# Mutating a nanobody against an AlpA family regulator

The target was an AlpA family phage regulatory protein from Marivivens, or possibly one domain of it: MRPTRIIRLKEALYRTGYTRAGWYRAMHRDPLFPQPVKLSERCIGFREADIDALIERLTTQAAEGVRDA

The starting binder was a 126-residue nanobody: QVQLVESGGGLVQAGGSLRLSCAASGRTFEDYTMGWFRQAPGKEREIVGAIALFLGSTYYADSVRGRVTISRDYAQNTVYLQMNSLKPEDTAVYYCAAAEVNDDGDIPESDEYKYWGQGTQVTVSS

Modelled complex:
């Protein structure tokens, strides 16, 4: 089992391809979207596992969209 | 440019509650952190708390922790400061301010806020 890492918002956006505006809208409408973890009173991050799960969902959704007729 | 207008100040008895509003011009949720500051006579302006509009995360100063809540209204581009259990020491002019969000969405230090409202007076009588 690999230890869970915390990644910062900039890296999360880079890995997922979201813009800040897109991330904001997705957080608002998707209850399964990654939730921030407080690192300190002023700083947040994200669990790497939650980001990985989001990427997996996005790639699965793209594959399923191709099969639709 | 963002313009900020505070409202909701007034006179309230100690132990009471008051809700301040900060209306921002334009659509700025992904671009700004909004802060509430206050300045009592003869004192330096101090942060009360802030909200990263993009992420919804909040920060509160120790002097007010547990007595205030910051919230946002997406439709009206408005940020609120709910203050409860008010004390005479909370008497001040309250300002809202905006700072641009950094790449990681951190709530900035007090000296990074660029845009300021004109303030609203809150007076807490004993």
């Amino acid at each position: 089992m690999r230890p869970t890492r915390i990644i910062r918002l900039k890296e999360a956006l880079y890995r997922t391809g979201y813009t800040r505006a897109g991330w904001y809208r997705a957080m608002h409408r998707d209850p399964l979207f990654p939730q921030p973890v407080k690192l300190s009173e002023r700083c947040i991050g994200f669990r790497e596992a939650d980001i990985d799960a989001l990427i997996e969902r996005l790639t699965t959704q793209a594959a399923e969209g191709v099969r639709d007729a | 440019q963002v313009q900020l207008v505070e409202s909701g100040g007034g006179l309230v008895q100690a132990g009471g509650s008051l809700r301040l509003s900060c209306a921002a011009s334009g659509r700025t949720f992904e671009d700004y952190t909004m802060g509430w500051f206050r300045q009592a006579p003869g004192k330096e302006r101090e942060i009360v708390g802030a909200i990263a509009l993009f992420l919804g995360s909040t920060y509160y100063a120790d002097s007010v922790r547990g007595r205030v809540t910051i919230s946002r209204d997406y439709a009206q581009n408005t940020v609120y400061l709910q203050m409860n259990s008010l004390k005479p020491e909370d008497t001040a002019v309250y300002y809202c301010a905006a700072a641009e969000v950094n790449d990681d969405g951190d709530i900035p230090e007090s000296d990074e806020y660029k845009y300021w409202g004109q303030g609203t007076q809150v007076t807490v009588s004993s």

The site had a helical face, including target Leu9, Lys10, Arg20, Trp23 and Tyr24, and a region of strands and loops, including Arg8, Lys38, Arg42 and Ile44. The nanobody approached mainly through its CDR2 and CDR3 loops. Numbering is sequential along each chain rather than by an antibody scheme, and all mutations are in the binder. Structures and binding effects alike were computed, not measured.

## Y59N + D104W + D106K

This mutant showed a large predicted loss against the starting design and could not be placed reliably on the target. In CDR2, Tyr59 had hydrogen-bonded to target Arg42, while Asp104 and Asp106 in CDR3 had formed salt bridges with target Arg8. Removing both acids and putting lysine near an arginine plausibly spoiled the charge match, but the three effects could not be separated.

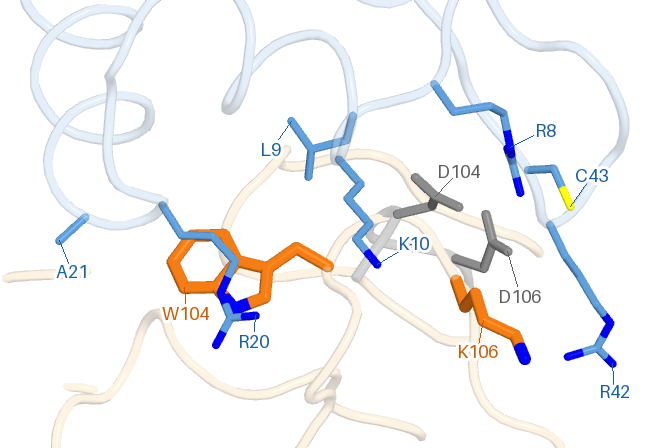
D104W and D106K overlaid on the earlier design's pose near target Arg8, Lys10 and Cys43, with old side chains gray, new ones orange and target residues blue. Only one of the repeated predictions is pictured each time, with dashes for its possible hydrogen bonds; the text counts only contacts that most of the models share.

## S57T

Predicted binding was improved by S57T. Ser57 in CDR2 had only grazed target Ile44, whereas threonine rested against both Ile44 and Pro36. Its extra methyl group probably suited these nonpolar neighbors. Binder Asn102 also gained a backbone hydrogen bond to target Arg20. This mutant became the best design so far.

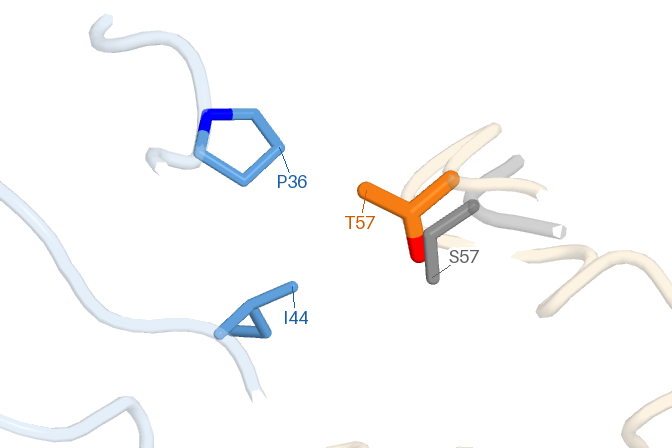
S57T beside target Pro36 and Ile44.

## L55F + V101M

Computed binding went up with L55F + V101M, and both were kept. Leu55 in CDR2 had reached only target Ile44, but phenylalanine spread across a hydrophobic patch of Leu9, Met27, Pro36, Ile44 and Phe46. In CDR3, the longer Met101 lay against target Arg20, which valine had scarcely reached. Binder Phe54 exchanged target Leu9 for Met27, and Thr57 left Pro36. Either mutation could have contributed by filling space.

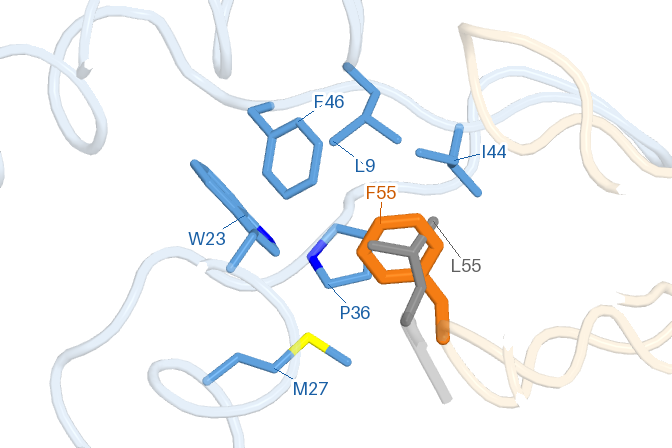
L55F among target Leu9, Trp23, Met27, Pro36, Ile44 and Phe46.

## M101V + P108V

The predicted effect of M101V + P108V was strongly negative, and no dependable binding arrangement emerged. Met101 had contacted target Arg20, and Pro108 had made a backbone hydrogen bond to target Arg42. Because earlier designs had accommodated Val101, suspicion fell on the loss of proline, whose ring may have shaped CDR3.

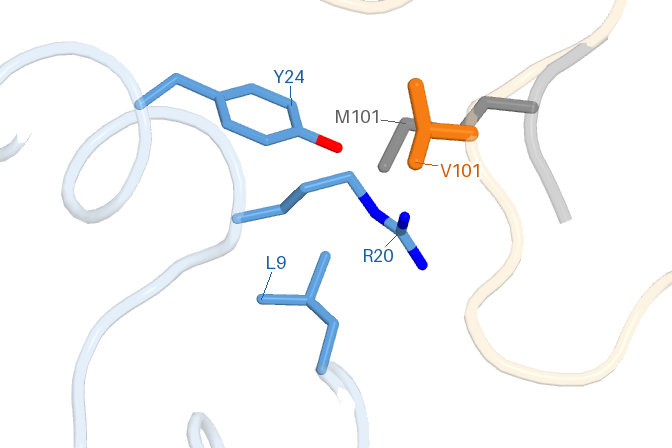
M101V near target Leu9, Arg20 and Tyr24.

## D104Y

With D104Y, predicted binding was essentially unchanged, and the mutation was not adopted. Asp104 had paired with target Arg8 and hydrogen-bonded to the backbone of Leu9 and Lys10. Tyrosine gave up these bonds but lay against Arg8 and Lys10, while binder Asp106 gained a hydrogen bond to the backbone of target Ile44. The new contacts apparently offset the old.

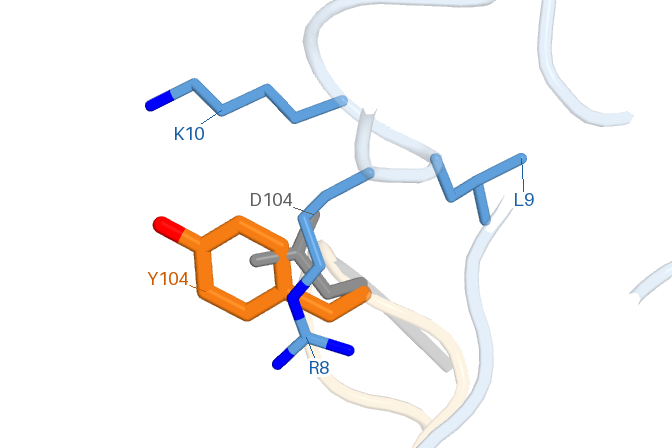
D104Y beside target Arg8, Leu9 and Lys10.

## D106T + I107L

This CDR3 pair was computed to be highly unfavorable, leaving the binder's placement uncertain. Asp106 had formed a salt bridge with target Arg8 and touched Cys43. Ile107 had lain against target Arg42, their backbones joined by a hydrogen bond. Threonine removed the charge, and leucine's different branching may have disturbed the backbone pairing, though neither was tested alone.

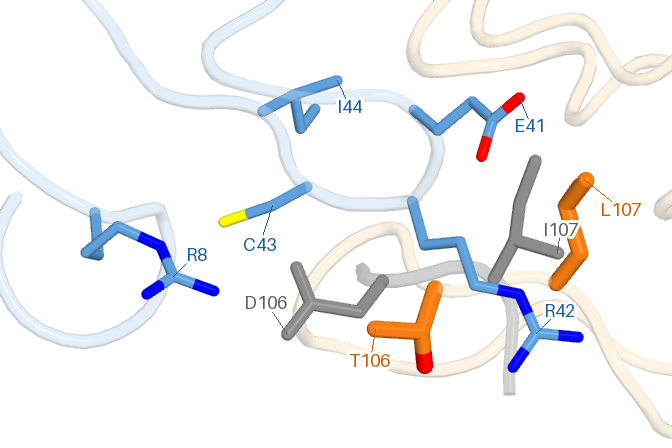
D106T and I107L near target Arg8, Glu41, Arg42, Cys43 and Ile44.

## T33V + E100K + D104Y

Predicted binding was reduced in this mutant. Tyr104 again replaced polar bonds with packing against target Arg8 and Lys10, and binder Asp106 lost touch with target Cys43. Positions 33 in CDR1 and 100 in CDR3 had no persistent target contact before or after. Since D104Y alone had been neutral, the other mutations were implicated, perhaps through Lys100 adding positive charge toward a basic site.

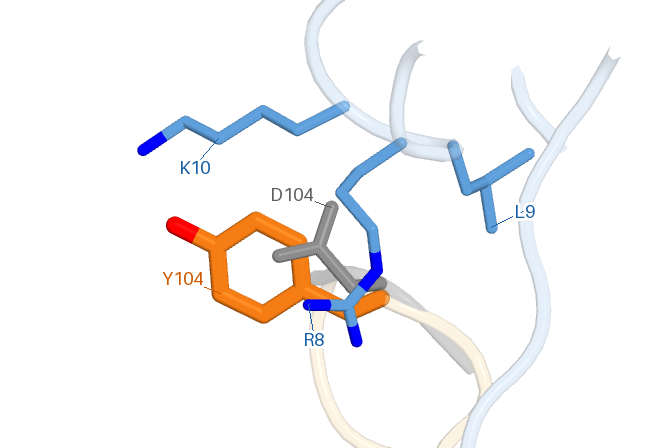
D104Y, within the triple mutant, beside target Arg8, Leu9 and Lys10.

## E30R + T33V

These CDR1 mutations left computed binding about level and were set aside. Arginine leaned on target Tyr24 as glutamate had, and position 33 stayed out of steady contact. Binder Asn102 made a backbone hydrogen bond to target Arg20 while Asp106 left Cys43, with no evident net benefit.

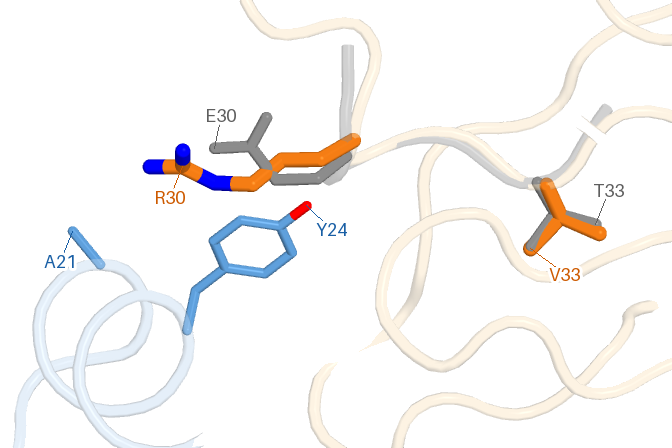
E30R and T33V, with target Ala21 and Tyr24.

## E30R

On its own, E30R had no appreciable predicted effect and was not retained. Both side chains met target Tyr24, and nothing else shifted. Tolerance of a charge reversal suggested that this contact relied on the hydrocarbon stem of the side chain more than its tip.

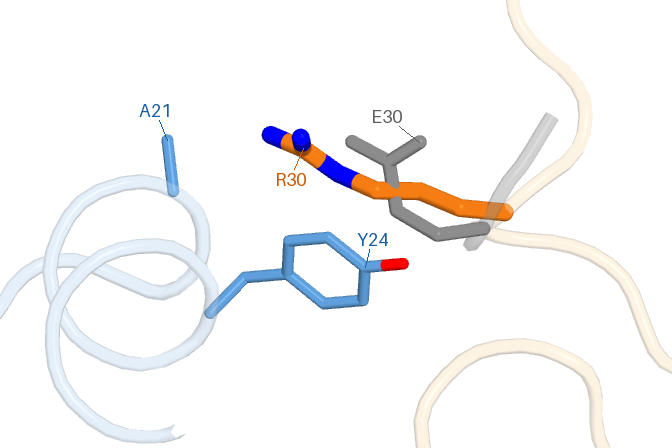
E30R near target Ala21 and Tyr24.

## D104W

Computed binding went down sharply with D104W. Like tyrosine, tryptophan forfeited the salt bridge with target Arg8 and the hydrogen bonds to the backbone of Leu9 and Lys10. Unlike tyrosine, it contacted Arg8 without reaching Lys10. The bulkier ring probably fitted too poorly to repay what aspartate had supplied.

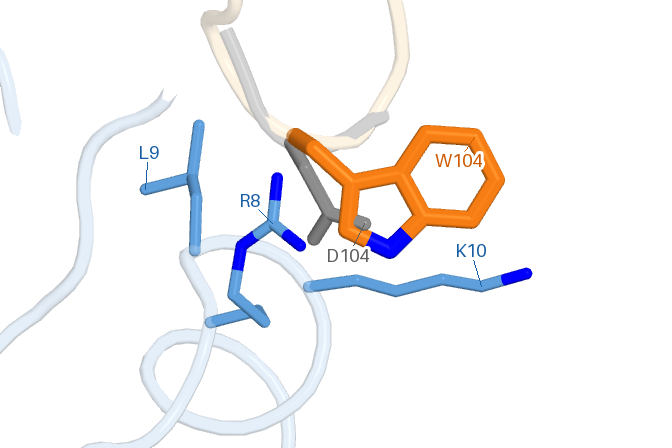
D104W beside target Arg8, Leu9 and Lys10.

## F55I

F55I brought a large predicted loss. Isoleucine kept target Pro36 and Ile44 but no longer reached Leu9, Met27 or Phe46. Binder Phe54 moved from target Met27 back to Leu9, and Glu30 lost Tyr24. Hydrophobicity alone was apparently insufficient, and the patch seemed to need the breadth of a ring.

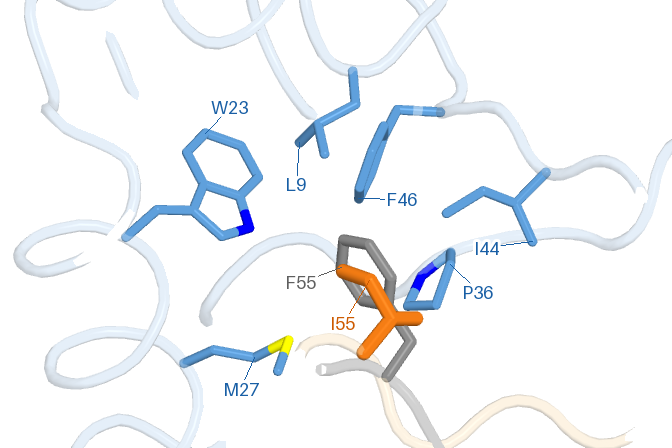
F55I among target Leu9, Trp23, Met27, Pro36, Ile44 and Phe46.

## E30R + T33V + A52N

This combination gave a predicted gain and became the best design so far. Arg30 stayed against target Tyr24, while neither Val33 nor Asn52 in CDR2 touched the target consistently. Contacts instead grew around target Arg20, with backbone hydrogen bonds from binder Met101 and Asn102 and a salt bridge from Asp103, although Asp106 left target Cys43.

Because E30R + T33V had been neutral, A52N made the difference in this background. It may have acted indirectly by repositioning CDR3.

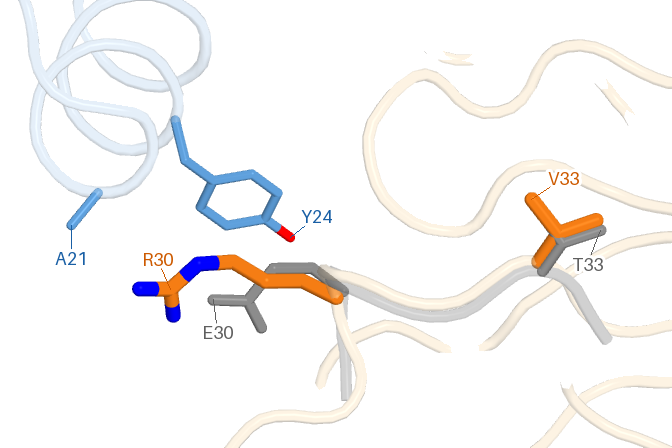
E30R and T33V, within the triple mutant, with target Ala21 and Tyr24.

## I107F

The predicted effect of I107F was negative. Phenylalanine preserved both the backbone pairing and the packing with target Arg42, and binder Arg30 picked up target Ala21. However, binder Glu109 lost its salt bridge with Arg42, and Thr57 lost target Ile44. The larger ring seemed to unsettle its surroundings without adding a contact of its own.

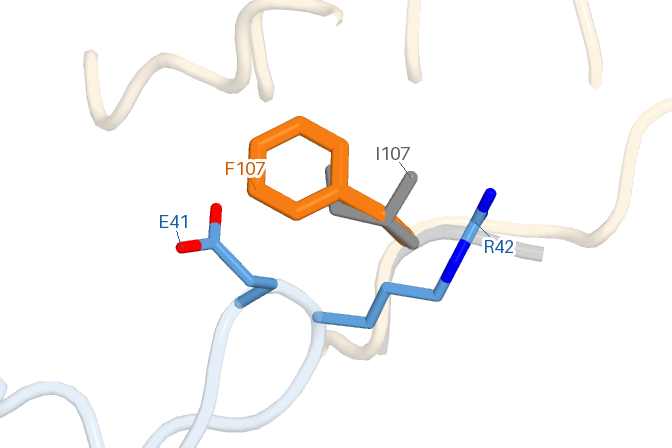
I107F beside target Glu41 and Arg42.

## F54Y + T57P + D104E

Predicted binding was greatly reduced in this mutant. Phe54 had lain against target Arg20, Trp23, Tyr24 and Met27, but tyrosine retained only Tyr24. Pro57 lost target Ile44, and binder Thr58 and Tyr59 lost their hydrogen bonds to target Lys38 and Arg42. Glu104 still hydrogen-bonded to the target backbone but formed no salt bridge with Arg8. A hydroxyl in a largely nonpolar niche and a proline in CDR2 were both plausible causes, with neither isolated here.

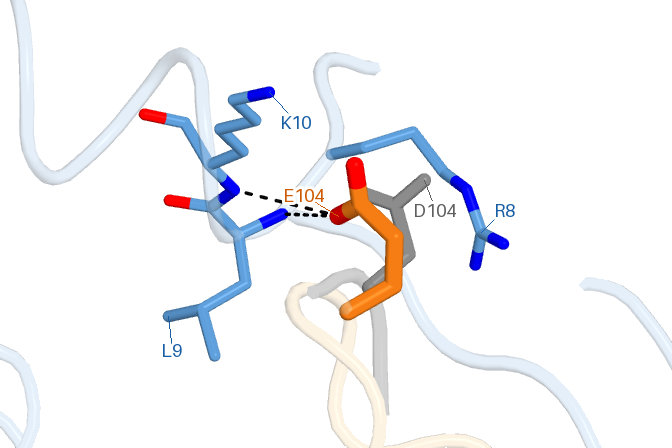
D104E beside target Arg8, Leu9 and Lys10.

## G105L + P108Q

Computed binding fell steeply with this CDR3 pair, and the modelled complex was unreliable. Gly105 had sat just within reach of target Leu9, Arg42 and Ile44, where leucine may have lacked room. Pro108 had made a backbone hydrogen bond to Arg42. Glycine permits unusual backbone angles and proline restricts them, so either replacement could have reshaped the loop.

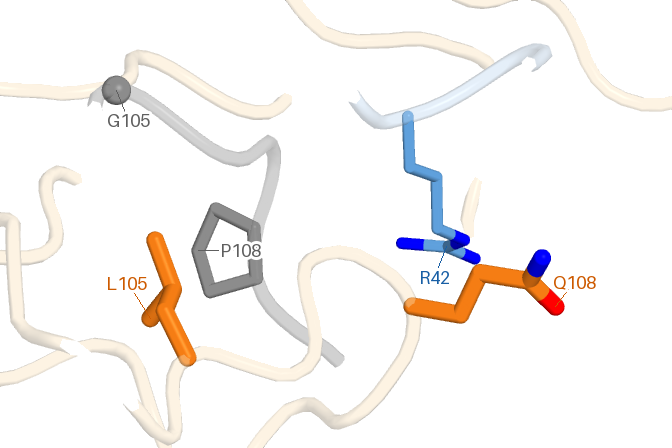
G105L and P108Q overlaid on the earlier design's pose, with target Arg42.

## T57P

Alone, T57P was computed to be strongly unfavorable. Proline still touched target Ile44, but binder Phe54 lost target Met27, Phe55 lost Pro36, and Arg30 lost Tyr24. A new salt bridge between binder Asp31 and target Arg20 did not compensate. Proline's constrained backbone probably displaced the aromatic residues of CDR2.

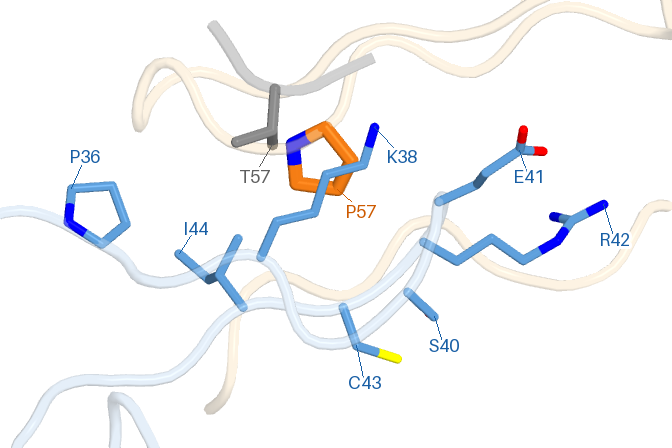
T57P near target Pro36, Lys38, Arg42 and Ile44.

## T58G + D104I

A predicted loss followed T58G + D104I. Gly58 in CDR2 kept the backbone hydrogen bond to target Lys38. Ile104 touched target Arg8 but lacked aspartate's salt bridge to it and hydrogen bond to the Lys10 backbone. Binder Asp103 also lost its salt bridge with target Arg20, while Asp106 regained Cys43. The missing polar bonds offered one explanation, and added flexibility from glycine another.

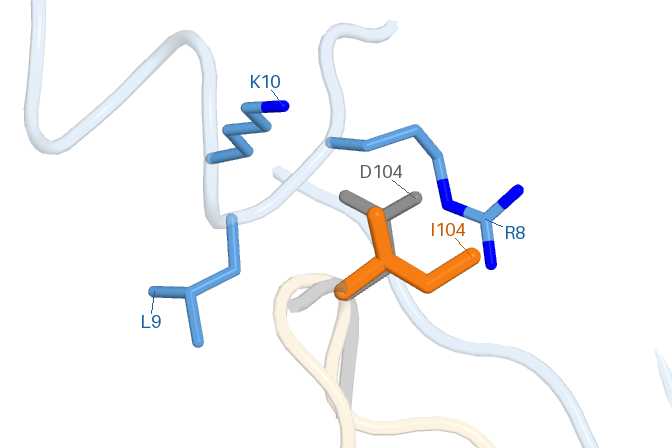
D104I beside target Arg8, Leu9 and Lys10.

## D31E + F55L

This mutant's predicted binding was much reduced. Asp31 in CDR1 had only brushed target Arg20, and glutamate made no lasting contact. Leu55 kept just Ile44 from the target's hydrophobic patch. Binder Phe54 and Thr57 took up target Leu9 and Pro36, respectively, but Phe54 lost Met27, and backbone hydrogen bonds from Met101 to target Arg20 and from Asp103 to Lys10 disappeared. The resemblance to F55I pointed to the missing ring, although D31E could have contributed.

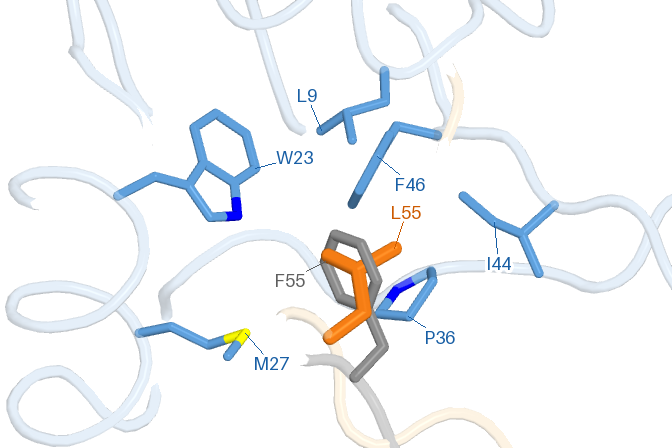
F55L among target Leu9, Trp23, Met27, Pro36, Ile44 and Phe46.

## The resulting design

The best design overall carried E30R + T33V + A52N + L55F + S57T + V101M. Its predicted binding was greatly improved over the start, and its interface was modelled with confidence.

Its sequence was: QVQLVESGGGLVQAGGSLRLSCAASGRTFRDYVMGWFRQAPGKEREIVGAINLFFGTTYYADSVRGRVTISRDYAQNTVYLQMNSLKPEDTAVYYCAAAEMNDDGDIPESDEYKYWGQGTQVTVSS

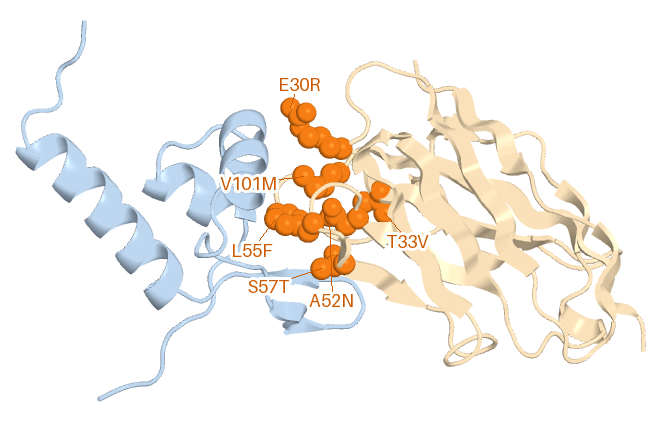
The whole final complex, with the target pale blue, the binder pale orange and side chains that differ from the start as orange spheres.

## What this target wants from a binder

The predictions favor aromatic coverage of the target's hydrophobic surface by CDR2. Binder Phe55 spanned target Leu9, Met27, Pro36, Ile44 and Phe46, while Phe54 lay against Arg20, Trp23, Tyr24 and Met27. Threonine suited position 57 beside target Ile44, and binder Thr58 and Tyr59 added hydrogen bonds to target Lys38 and Arg42.

They also favor an acidic CDR3 facing the target's basic residues: Asp103 with Lys10 and Arg20, Asp104 and Asp106 with Arg8, and Glu109 with Arg42. The charge at binder position 104 was replaceable, since tyrosine did about as well. Backbone hydrogen bonds tied binder Met101 and Asn102 to target Arg20, and Ile107 and Pro108 to Arg42. Asn52 appeared to help from outside the interface, while position 30 accepted either charge.

The clearest things to avoid, by these predictions, are a smaller aliphatic side chain at binder position 55, proline at 57, tryptophan at 104 and phenylalanine at 107. Replacing Gly105, Asp106 or Pro108 also looks risky, although each was changed only alongside other mutations.